# Refining a Minibinder Against a Greasy Helical Surface

## The two chains and the site

The target is the protein gmr sensing, diffusible signal factor.19A; the chain shown may be one domain of it. The binder is a 94-residue minibinder.

Target sequence: MKNLTITYDTLQNGESGEACVSIPMEDEQAERIKAAFEGSGIISKREAFDLRDAVNGFVKFCERARGREYVSDSIKTVEVKEV

Starting binder sequence: SLEEAEEFLQNLSPEDLQNLINFTKALLKPGFDIDESLTKPFPVTIDEDGNRVFTAEFIKINLDTGEREIVTVVVTWSPEEEGIISLIQTERPA

The predicted pose of the binder on its target:
């Protein structure tokens, strides 16, 4: 079990901000997502695209729950850390 | 605000639910899928630490065997602005 930590940009009342989420998941899944954003050859291009799209959607969901707007395609870092 | 977050989680739009479903699907191992027709969200609760807890149940299908499992996805949201505290998936026979 690892924490996937994702950093990205937000908008609130027309002003830019930075936010993050930390998501516990299985080690293999955390590394797959990290690989998708790093562009490594571990996974196919289609799989990487689908993973990035799913993560963008989830971050958008998280920021809507926080009352903020996620800036599309603004993910800056994806890190895998010990729980 | 906490009131706005609670209202959002209790009244998820179809798009927001689909984003959660898509993320859950993306975490599946090869050879598995989610039966979206059986998705079952639960009302938001508050845990002992004051966190908002959203729970949804999905049907996970093993595409090779046809076996079905109920996957419970628990998303815990802090009342502070720091974001998701946890996302936990548990499984039981359907």
């Amino acid at each position: 079990m690892k924490n996937l930590t994702i950093t990205y940009d937000t908008l609130q009342n027309g002003e830019s901000g930075e936010a993050c989420v930390s998501i516990p998941m299985e080690d293999e899944q955390a590394e797959r997502i990290k690989a998708a954003f790093e562009g490594s050859g571990i996974i196919s291009k289609r799989e990487a695209f689908d993973l990035r799209d799913a993560v963008n959607g989830f971050v958008k969901f998280c920021e809507r729950a926080r009352g903020r707007e996620y800036v599309s395609d603004s993910i800056k870092t994806v890190e895998v850390k010990e729980v | 605000s906490l009131e706005e977050a609670e209202e959002f989680l209790q009244n998820l739009s179809p798009e927001d639910l689909q984003n959660l479903i898509n993320f859950t699907k993306a975490l599946l191992k090869p050879g598995f899928d989610i039966d979206e027709s059986l998705t079952k969200p639960f009302p938001v609760t508050i845990d002992e630490d004051g966190n908002r807890v959203f729970t949804a149940e999905f049907i996970k299908i093993n595409l090779d065997t046809g076996e079905r499992e109920i996957v419970t996805v628990v998303v815990t949201w802090s009342p502070e602005e720091e974001g998701i505290i946890s996302l936990i998936q548990t499984e039981r026979p359907a």

Nothing described here has been made or tested in a laboratory: structures and binding effects alike are computed predictions.

The target offers two kinds of surface. Its helices present a greasy patch, with Val55, Phe58, Phe61 and Ala65 at the center and the charged Lys60, Arg64 and Arg66 around it. Beside them, a strand contributes Ile23, Pro24 and Met25.

The starting binder covers this site with two helices and two strands. From its helix 2, Phe23 reaches the target's Ile23, Ala54, Val55 and Phe58, while Asp16 pairs with Arg64 and Glu15 with Lys60. From helix 1, Phe8 covers Phe61, Arg64 and Ala65. Strand 5 runs along Arg66 and Cys62.

Each candidate below changes one or two binder residues in the current lead. It becomes the new lead only if it is predicted to bind better; otherwise the lead stands.

## Around Phe61 and Arg64

The first candidate is Ala5→Asn/Ile84→Phe. As long as this pair is included, the binder is predicted to underperform the current lead. Ala5, on helix 1, only grazes the target's Ala65, and Asn5 holds no steady contact. On strand 5, Phe84 keeps Ile84's contact with Cys62 and adds Phe61. The contacts do not explain the loss.

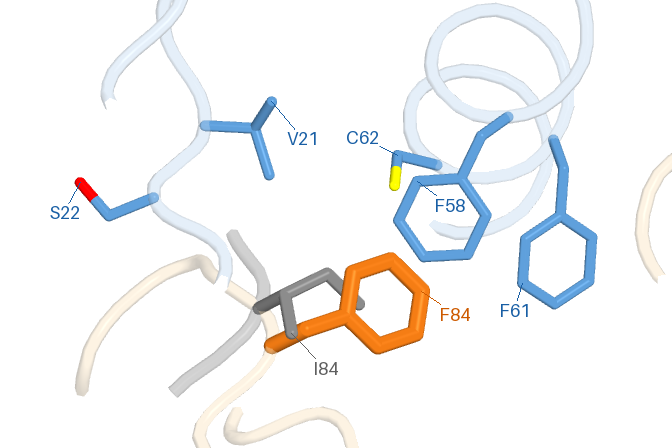
Ile84→Phe near the target's Phe61 and Cys62, with the old side chain in gray, the new one in orange and the target's residues in blue. Each close-up shows one of several predicted models, with close polar atoms joined by dashes; only those that persist from model to model count as bonds in the text.

Next comes Leu20→Ile/Leu27→Lys, both on helix 2. For this variant, predicted affinity stays about level with the current lead, which is kept. Ile20 trades the target's Phe58 for Phe61. Lys27 still covers Met25 but gives up Gln29, including a hydrogen bond from the binder's backbone. New contacts by neighboring Asp16 and Asn19 may offset those losses.

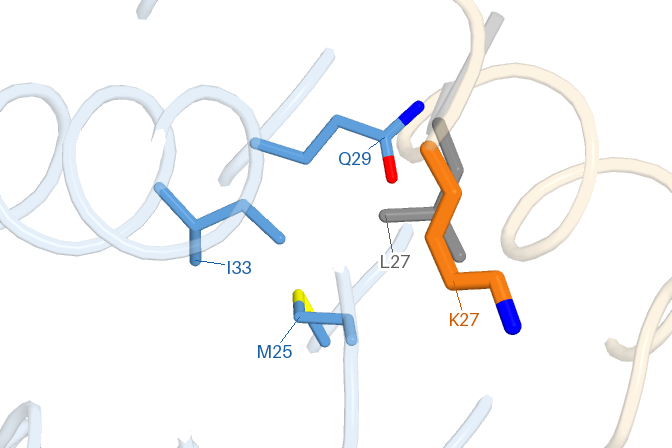
Leu27→Lys beside the target's Met25, Gln29 and Ile33.

The next candidate is Asp16→Ile/Ile84→Phe. Incorporating both is predicted to reduce affinity sharply. In the lead, Asp16 forms a salt bridge with the target's Arg64, and uncharged isoleucine cannot replace it. That probably matters, but the model gives no trustworthy placement for the new complex, and the two replacements are not separated.

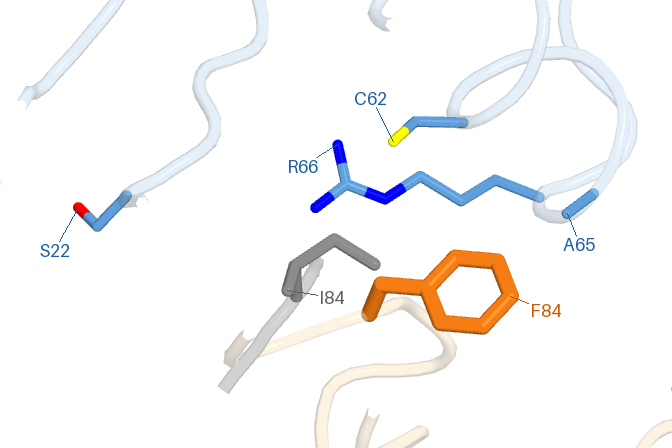
Ile84→Phe, drawn with the target's Ser22, Cys62, Ala65 and Arg66.

## The Phe23 pocket and the strand edge

Asn22→Gln/Phe23→Arg changes two neighbors on helix 2. As long as both are included, the binder is expected to fall far short of the current lead. Asn22 merely brushes the target's Ala54, whereas Phe23 fills the greasy pocket of Ile23, Ala54, Val55 and Phe58. A positive charge suits that pocket poorly, which likely contributes, though the predicted pose is too uncertain to show where either new side chain goes.

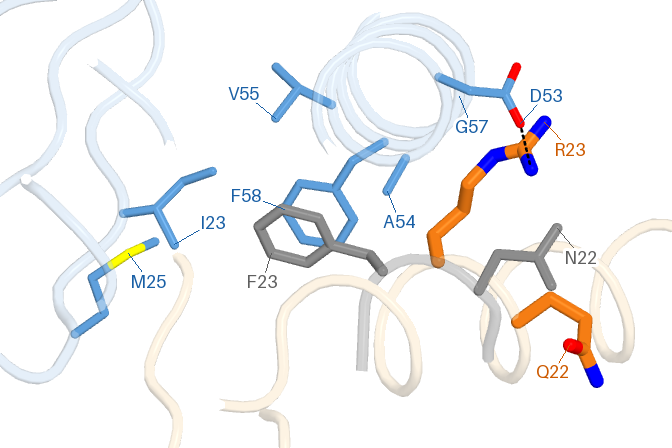
Phe23→Arg and Asn22→Gln near the target's Ile23, Ala54, Val55 and Phe58.

Glu82→Val is a single replacement on strand 5. For this variant, modelled affinity holds about level, so the lead is unchanged. Glu82 uses its backbone, not its side chain, to hydrogen-bond with the target's Arg66. Val82 loses that bond and touches Arg66 only lightly. Why the loss costs so little here is not evident from the contacts.

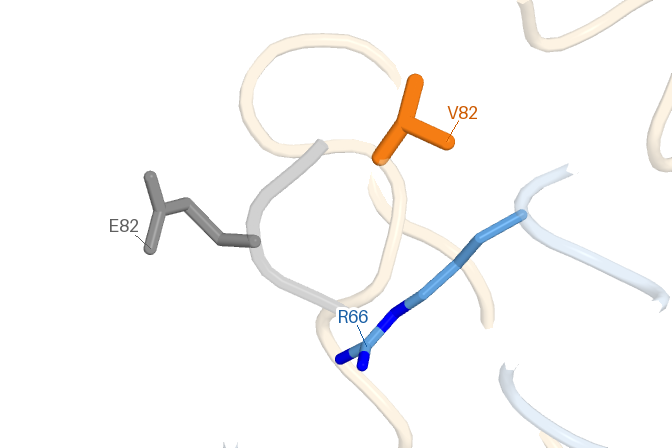
Glu82→Val beside the target's Arg66, with the old binder laid onto the new pose.

The next pair is Leu12→Glu/Phe23→Tyr. Incorporating it is predicted to reduce affinity severely. Leu12, in a loop, covers the target's Phe61; Glu12 leaves that ring and only skims Arg64. Tyr23 keeps Phe58 but loses the rest of its pocket, and the binder's Phe8 also lets go of Phe61. Putting a charge where a greasy side chain met an aromatic ring is a plausible cost, but this pair cannot assign the blame.

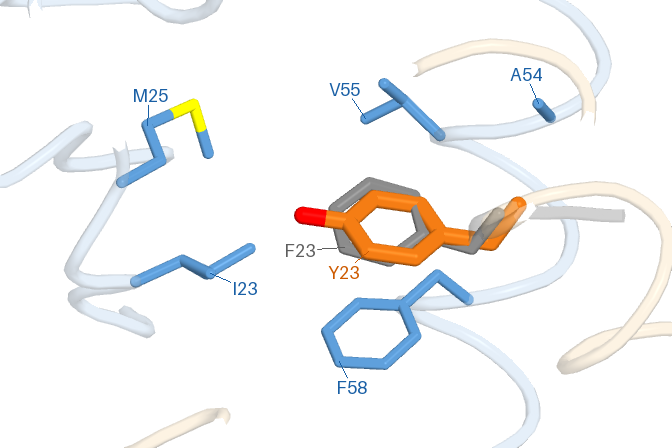
Phe23→Tyr near the target's Ile23, Ala54, Val55 and Phe58.

## The Ala65 side and the pocket again

Ala5→Leu returns to helix 1. As long as it is included, the binder is predicted to track the current lead closely, so the lead stays. The larger Leu5 settles firmly on the target's Ala65, and both Asp16 and Trp77 add contacts with Phe61. The contacts do not show why this extra coverage brings no predicted benefit.

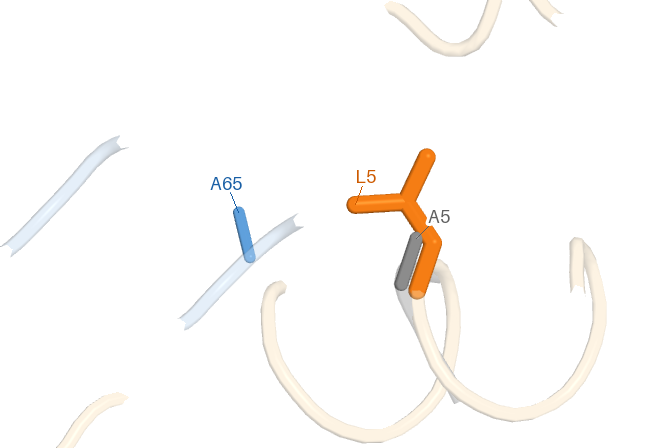
Ala5→Leu against the target's Ala65.

Phe23→Tyr now appears alone. For this variant, predicted affinity rises above that of the current lead, and Tyr23 is carried forward. The binder shifts on the target. Tyr23 keeps Val55 and Phe58 but leaves Ile23 and Ala54. Elsewhere, Leu27 reaches Ile33, the Trp77 side chain hydrogen-bonds to the backbone of Ala65, and Ile84 also meets Ala65. In exchange, Leu20 leaves Phe58 and Leu27 loses its backbone bond to Gln29. The resettled pose may matter more than the tyrosine's own contacts. Since Tyr23 alone is not harmful here, Leu12→Glu becomes the likelier culprit in the earlier pair.

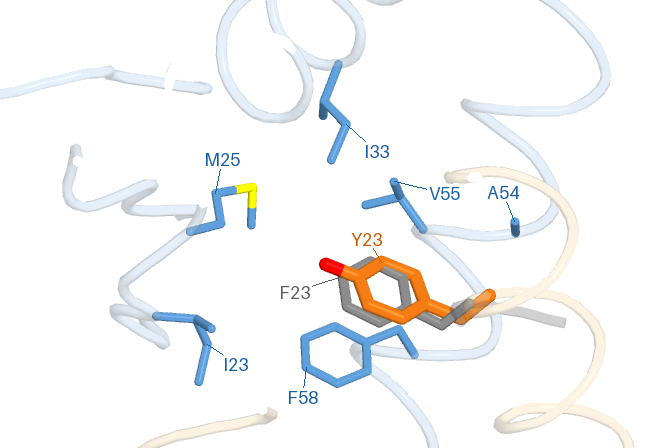
Phe23→Tyr near the target's Ile33, Val55 and Phe58.

## Strand 5 and the flanking helix contacts

Gly83→Lys places a long, charged side chain on strand 5. Incorporating it is predicted to reduce affinity greatly. Gly83 barely meets the target's Arg66, whereas Lys83 lies against it, and Tyr23 loses Val55. Two positive charges brought close together probably repel.

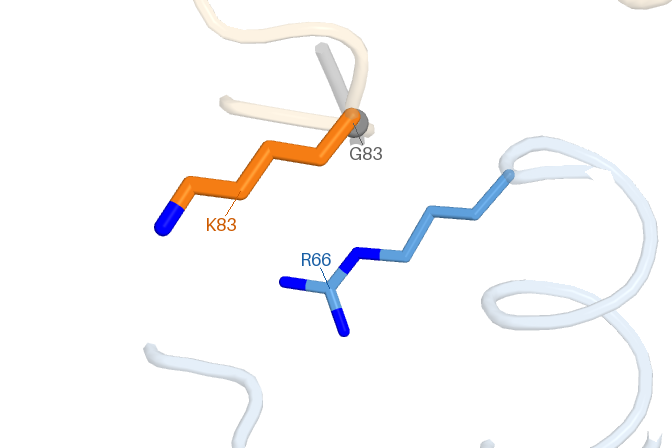
Gly83→Lys beside the target's Arg66.

Phe8→Leu/Leu27→Gln alters both helices. As long as the pair is included, the binder is predicted to trail the current lead by a wide margin. Phe8 covers the target's Phe61, Arg64 and Ala65; Leu27 covers Gln29 and Ile33. Leucine removes an aromatic ring, and glutamine puts a polar group near greasy Ile33. Either could hurt, but the model offers no dependable pose to tell them apart.

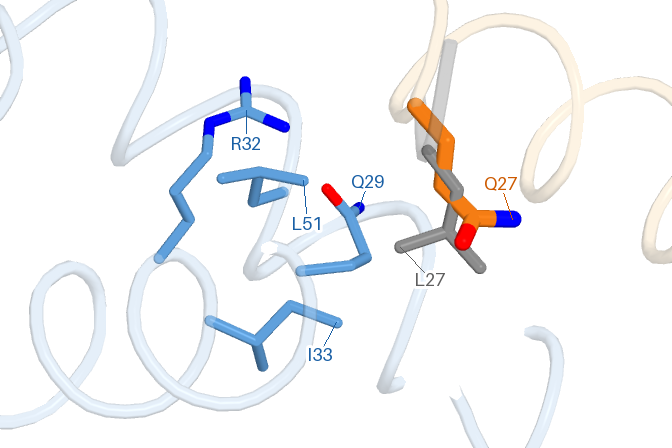
Leu27→Gln near the target's Gln29, Arg32, Ile33 and Leu51.

Ile85→Phe enlarges a strand 5 side chain. For this variant, affinity is predicted to fall steeply. Ile85 lightly touches the target's Ser22, Ile23 and Pro24, while Phe85 turns up against Cys62 and Ala65. Meanwhile Trp77 loses its hydrogen bond to Ala65, and Ile84 loses its contact with that residue. The bulkier ring probably disturbs its neighbors.

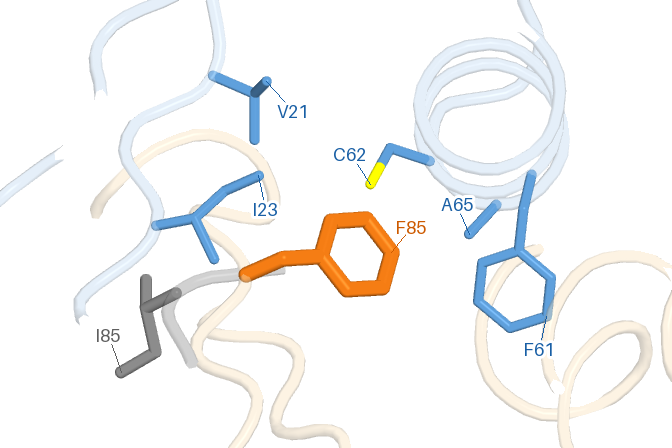
Ile85→Phe near the target's Val21, Ile23, Cys62 and Ala65.

## Helix 1 and the central ring

Leu9→Phe/Tyr23→Phe changes one residue on each helix. Incorporating the pair is predicted to boost affinity, and both replacements enter the new lead. Leu9 barely reaches the target's Phe61; Phe9 lies firmly on Phe61 and Ala65. Phe23 keeps Val55 and Phe58 and adds Ile33. Leu20 gains Phe61, and the backbone of Glu82 bonds to Arg66. More aromatic, nonpolar coverage of a greasy surface is a reasonable explanation, although this comparison does not divide the credit.

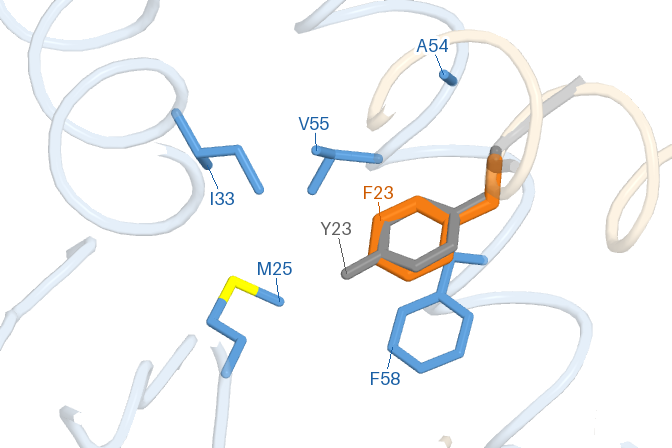
Tyr23→Phe near the target's Ile33, Val55 and Phe58.

Gly83→Lys/Ser86→Gly is tried on this lead. As long as both are included, the binder is predicted to underperform it. Lys83 again lies against the target's Arg66, while Gly86 keeps only a trace of Ser86's contact with Pro24. Repulsion between like charges probably contributes, as Lys83 alone is also predicted to hurt, but Gly86's share is unknown.

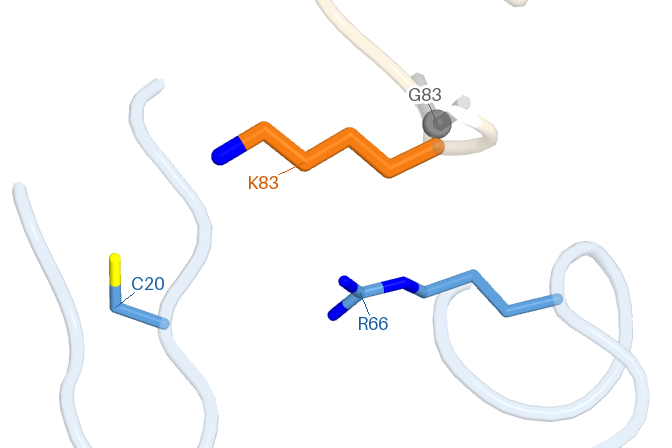
Gly83→Lys near the target's Cys20 and Arg66.

## Position 82 and its neighbors

Glu82→Asp shortens an acid by one carbon. For this variant, modelled affinity drops heavily. Asp82 gains a salt bridge with the target's Arg68, but the backbone bond to Arg66 disappears. Phe23 also leaves Ile33, Trp77 loses its bond to Ala65, and Ile84 leaves Phe61. The new charge pair apparently does not repay these losses.

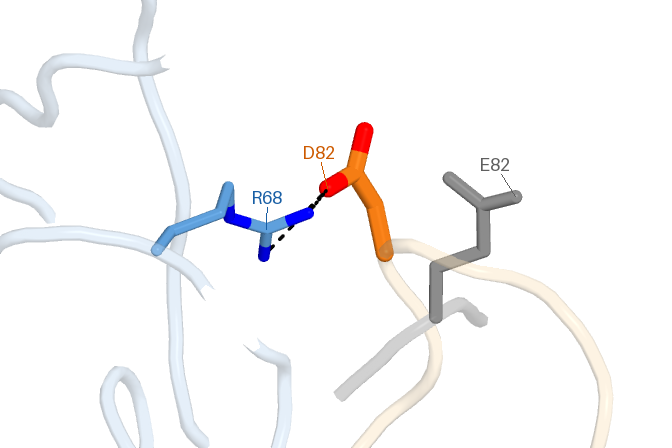
Glu82→Asp near the target's Arg68, with the old binder laid onto the new pose.

Thr24→Leu/Ile85→Val is predicted not to alter affinity noticeably when incorporated, and the lead stays. Neither residue at position 24 of helix 2 holds a steady target contact. Val85 keeps Ile85's light touches on Ser22, Ile23 and Pro24. Little changes at the interface, which fits the level result.

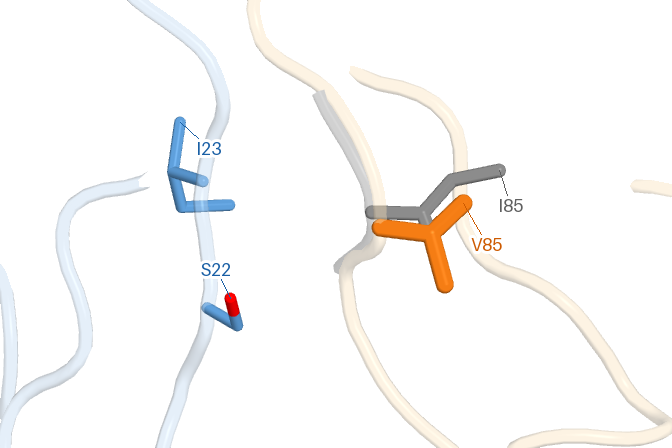
Ile85→Val beside the target's Ser22 and Ile23.

Asn19→Leu works on helix 2. As long as it is included, the binder is expected to perform about as well as the current lead, which remains in place. Leu19 keeps the target's Gly57 and adds Lys60 and Phe61. However, Glu15 loses its salt bridge with Lys60, and Asp16 loses Phe61. Greasy contact gained and charge pairing lost may roughly cancel.

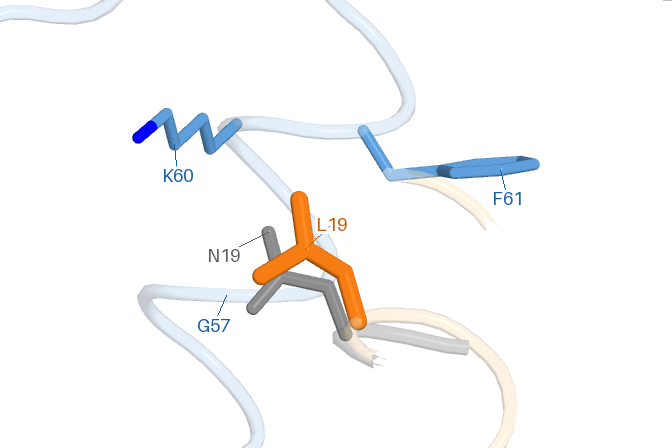
Asn19→Leu among the target's Gly57, Lys60 and Phe61.

Glu82→Ser tests a small, uncharged side chain. For this variant, predicted affinity falls far below the current lead's. Ser82 only grazes the target's Arg66, without the backbone bond. Leu12 leaves Phe61, Phe23 leaves Ile33, and Trp77 again loses its bond to Ala65. As with Asp82, the damage seems to extend beyond the replaced residue.

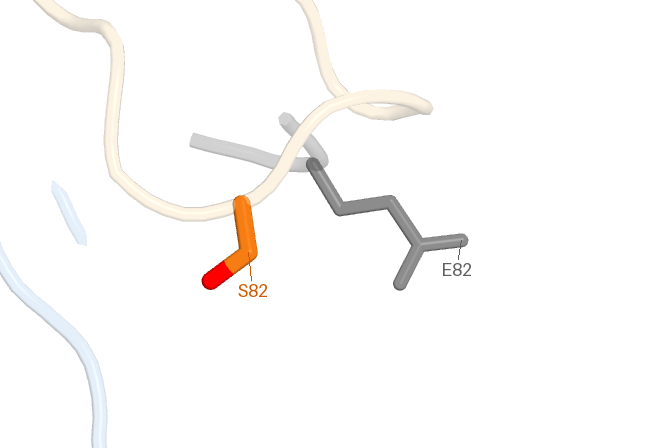
Glu82→Ser, with the old binder laid onto the new pose and no target residue close enough to be drawn.

## The Arg64 salt bridge

Asp16→Glu/Glu82→Asp combines two changes of acid length. Incorporating them is predicted to reduce affinity drastically. Glu16 keeps the salt bridge with the target's Arg64 but loses Asp16's broader contact with Phe61 and Arg64. Asp82 again exchanges the Arg66 backbone bond for a salt bridge with Arg68. Because Asp82 alone is already predicted to be very costly, Glu16's own effect remains unclear.

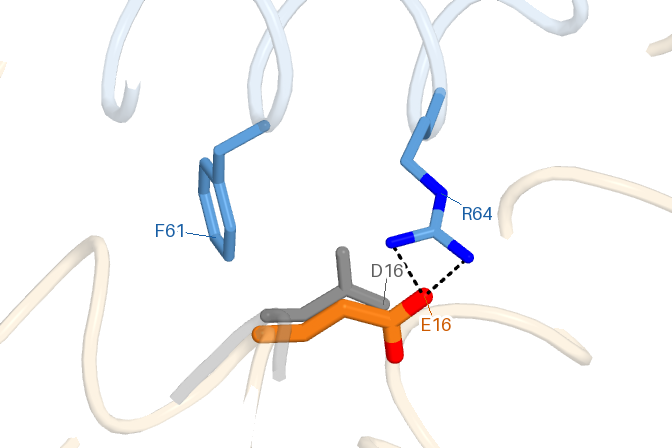
Asp16→Glu near the target's Phe61 and Arg64.

Phe8→Met/Asp16→Glu pairs a helix 1 change with the longer acid. As long as both are included, the binder is predicted to do much worse than the current lead, which stands. Methionine is greasy but lacks the ring that Phe8 lays over the target's Phe61, Arg64 and Ala65. That may matter, but without a reliable predicted pose neither replacement can be singled out.

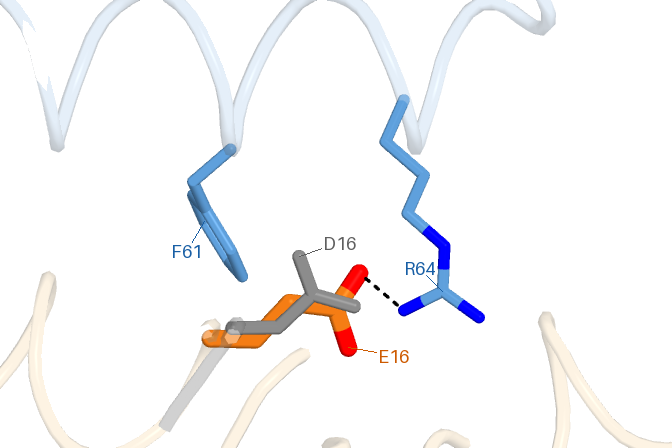
Asp16→Glu near the target's Phe61 and Arg64.

## The finished design

The overall best is the lead carrying Phe9 and Phe23. Position 23 has gone from phenylalanine to tyrosine and back, so the only net change from the start is Leu9→Phe. That direct comparison isolates it: this one replacement accounts for a large predicted improvement.

Final binder sequence: SLEEAEEFFQNLSPEDLQNLINFTKALLKPGFDIDESLTKPFPVTIDEDGNRVFTAEFIKINLDTGEREIVTVVVTWSPEEEGIISLIQTERPA

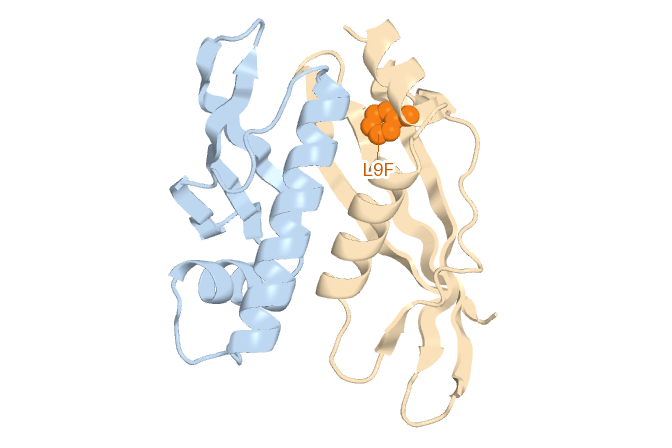
The whole final complex, with the target in pale blue, the binder in pale orange and the side chain that differs from the start as orange spheres.

## What this target wants from a binder

The predictions favor broad, greasy, partly aromatic coverage of the target's helices. Phe9 is the clearest lesson: an aromatic ring on Phe61 and Ala65 is favored over leucine. Position 23 wants an aromatic side chain in the Val55 and Phe58 pocket; both phenylalanine and tyrosine serve, while arginine looks unsuitable, though it was tried only with a neighboring change. Phe8 and Leu12 also appear worth keeping, with the same caution about paired replacements.

Around this core, charge needs care. Asp16 suits Arg64, and no alternative tried there does well, but none was tried alone. A lysine at position 83 is best avoided beside Arg66. At position 82, glutamate is the safe choice in the final pose, where aspartate and serine are both predicted to be very costly; valine was level only in the starting pose. Position 85 favors a modest aliphatic side chain over phenylalanine.

Some positions look forgiving: leucine is tolerated at 5 and 19, and also at 24 alongside Val85. Extra contacts there bring no predicted gain, a reminder that contact counts alone do not forecast affinity.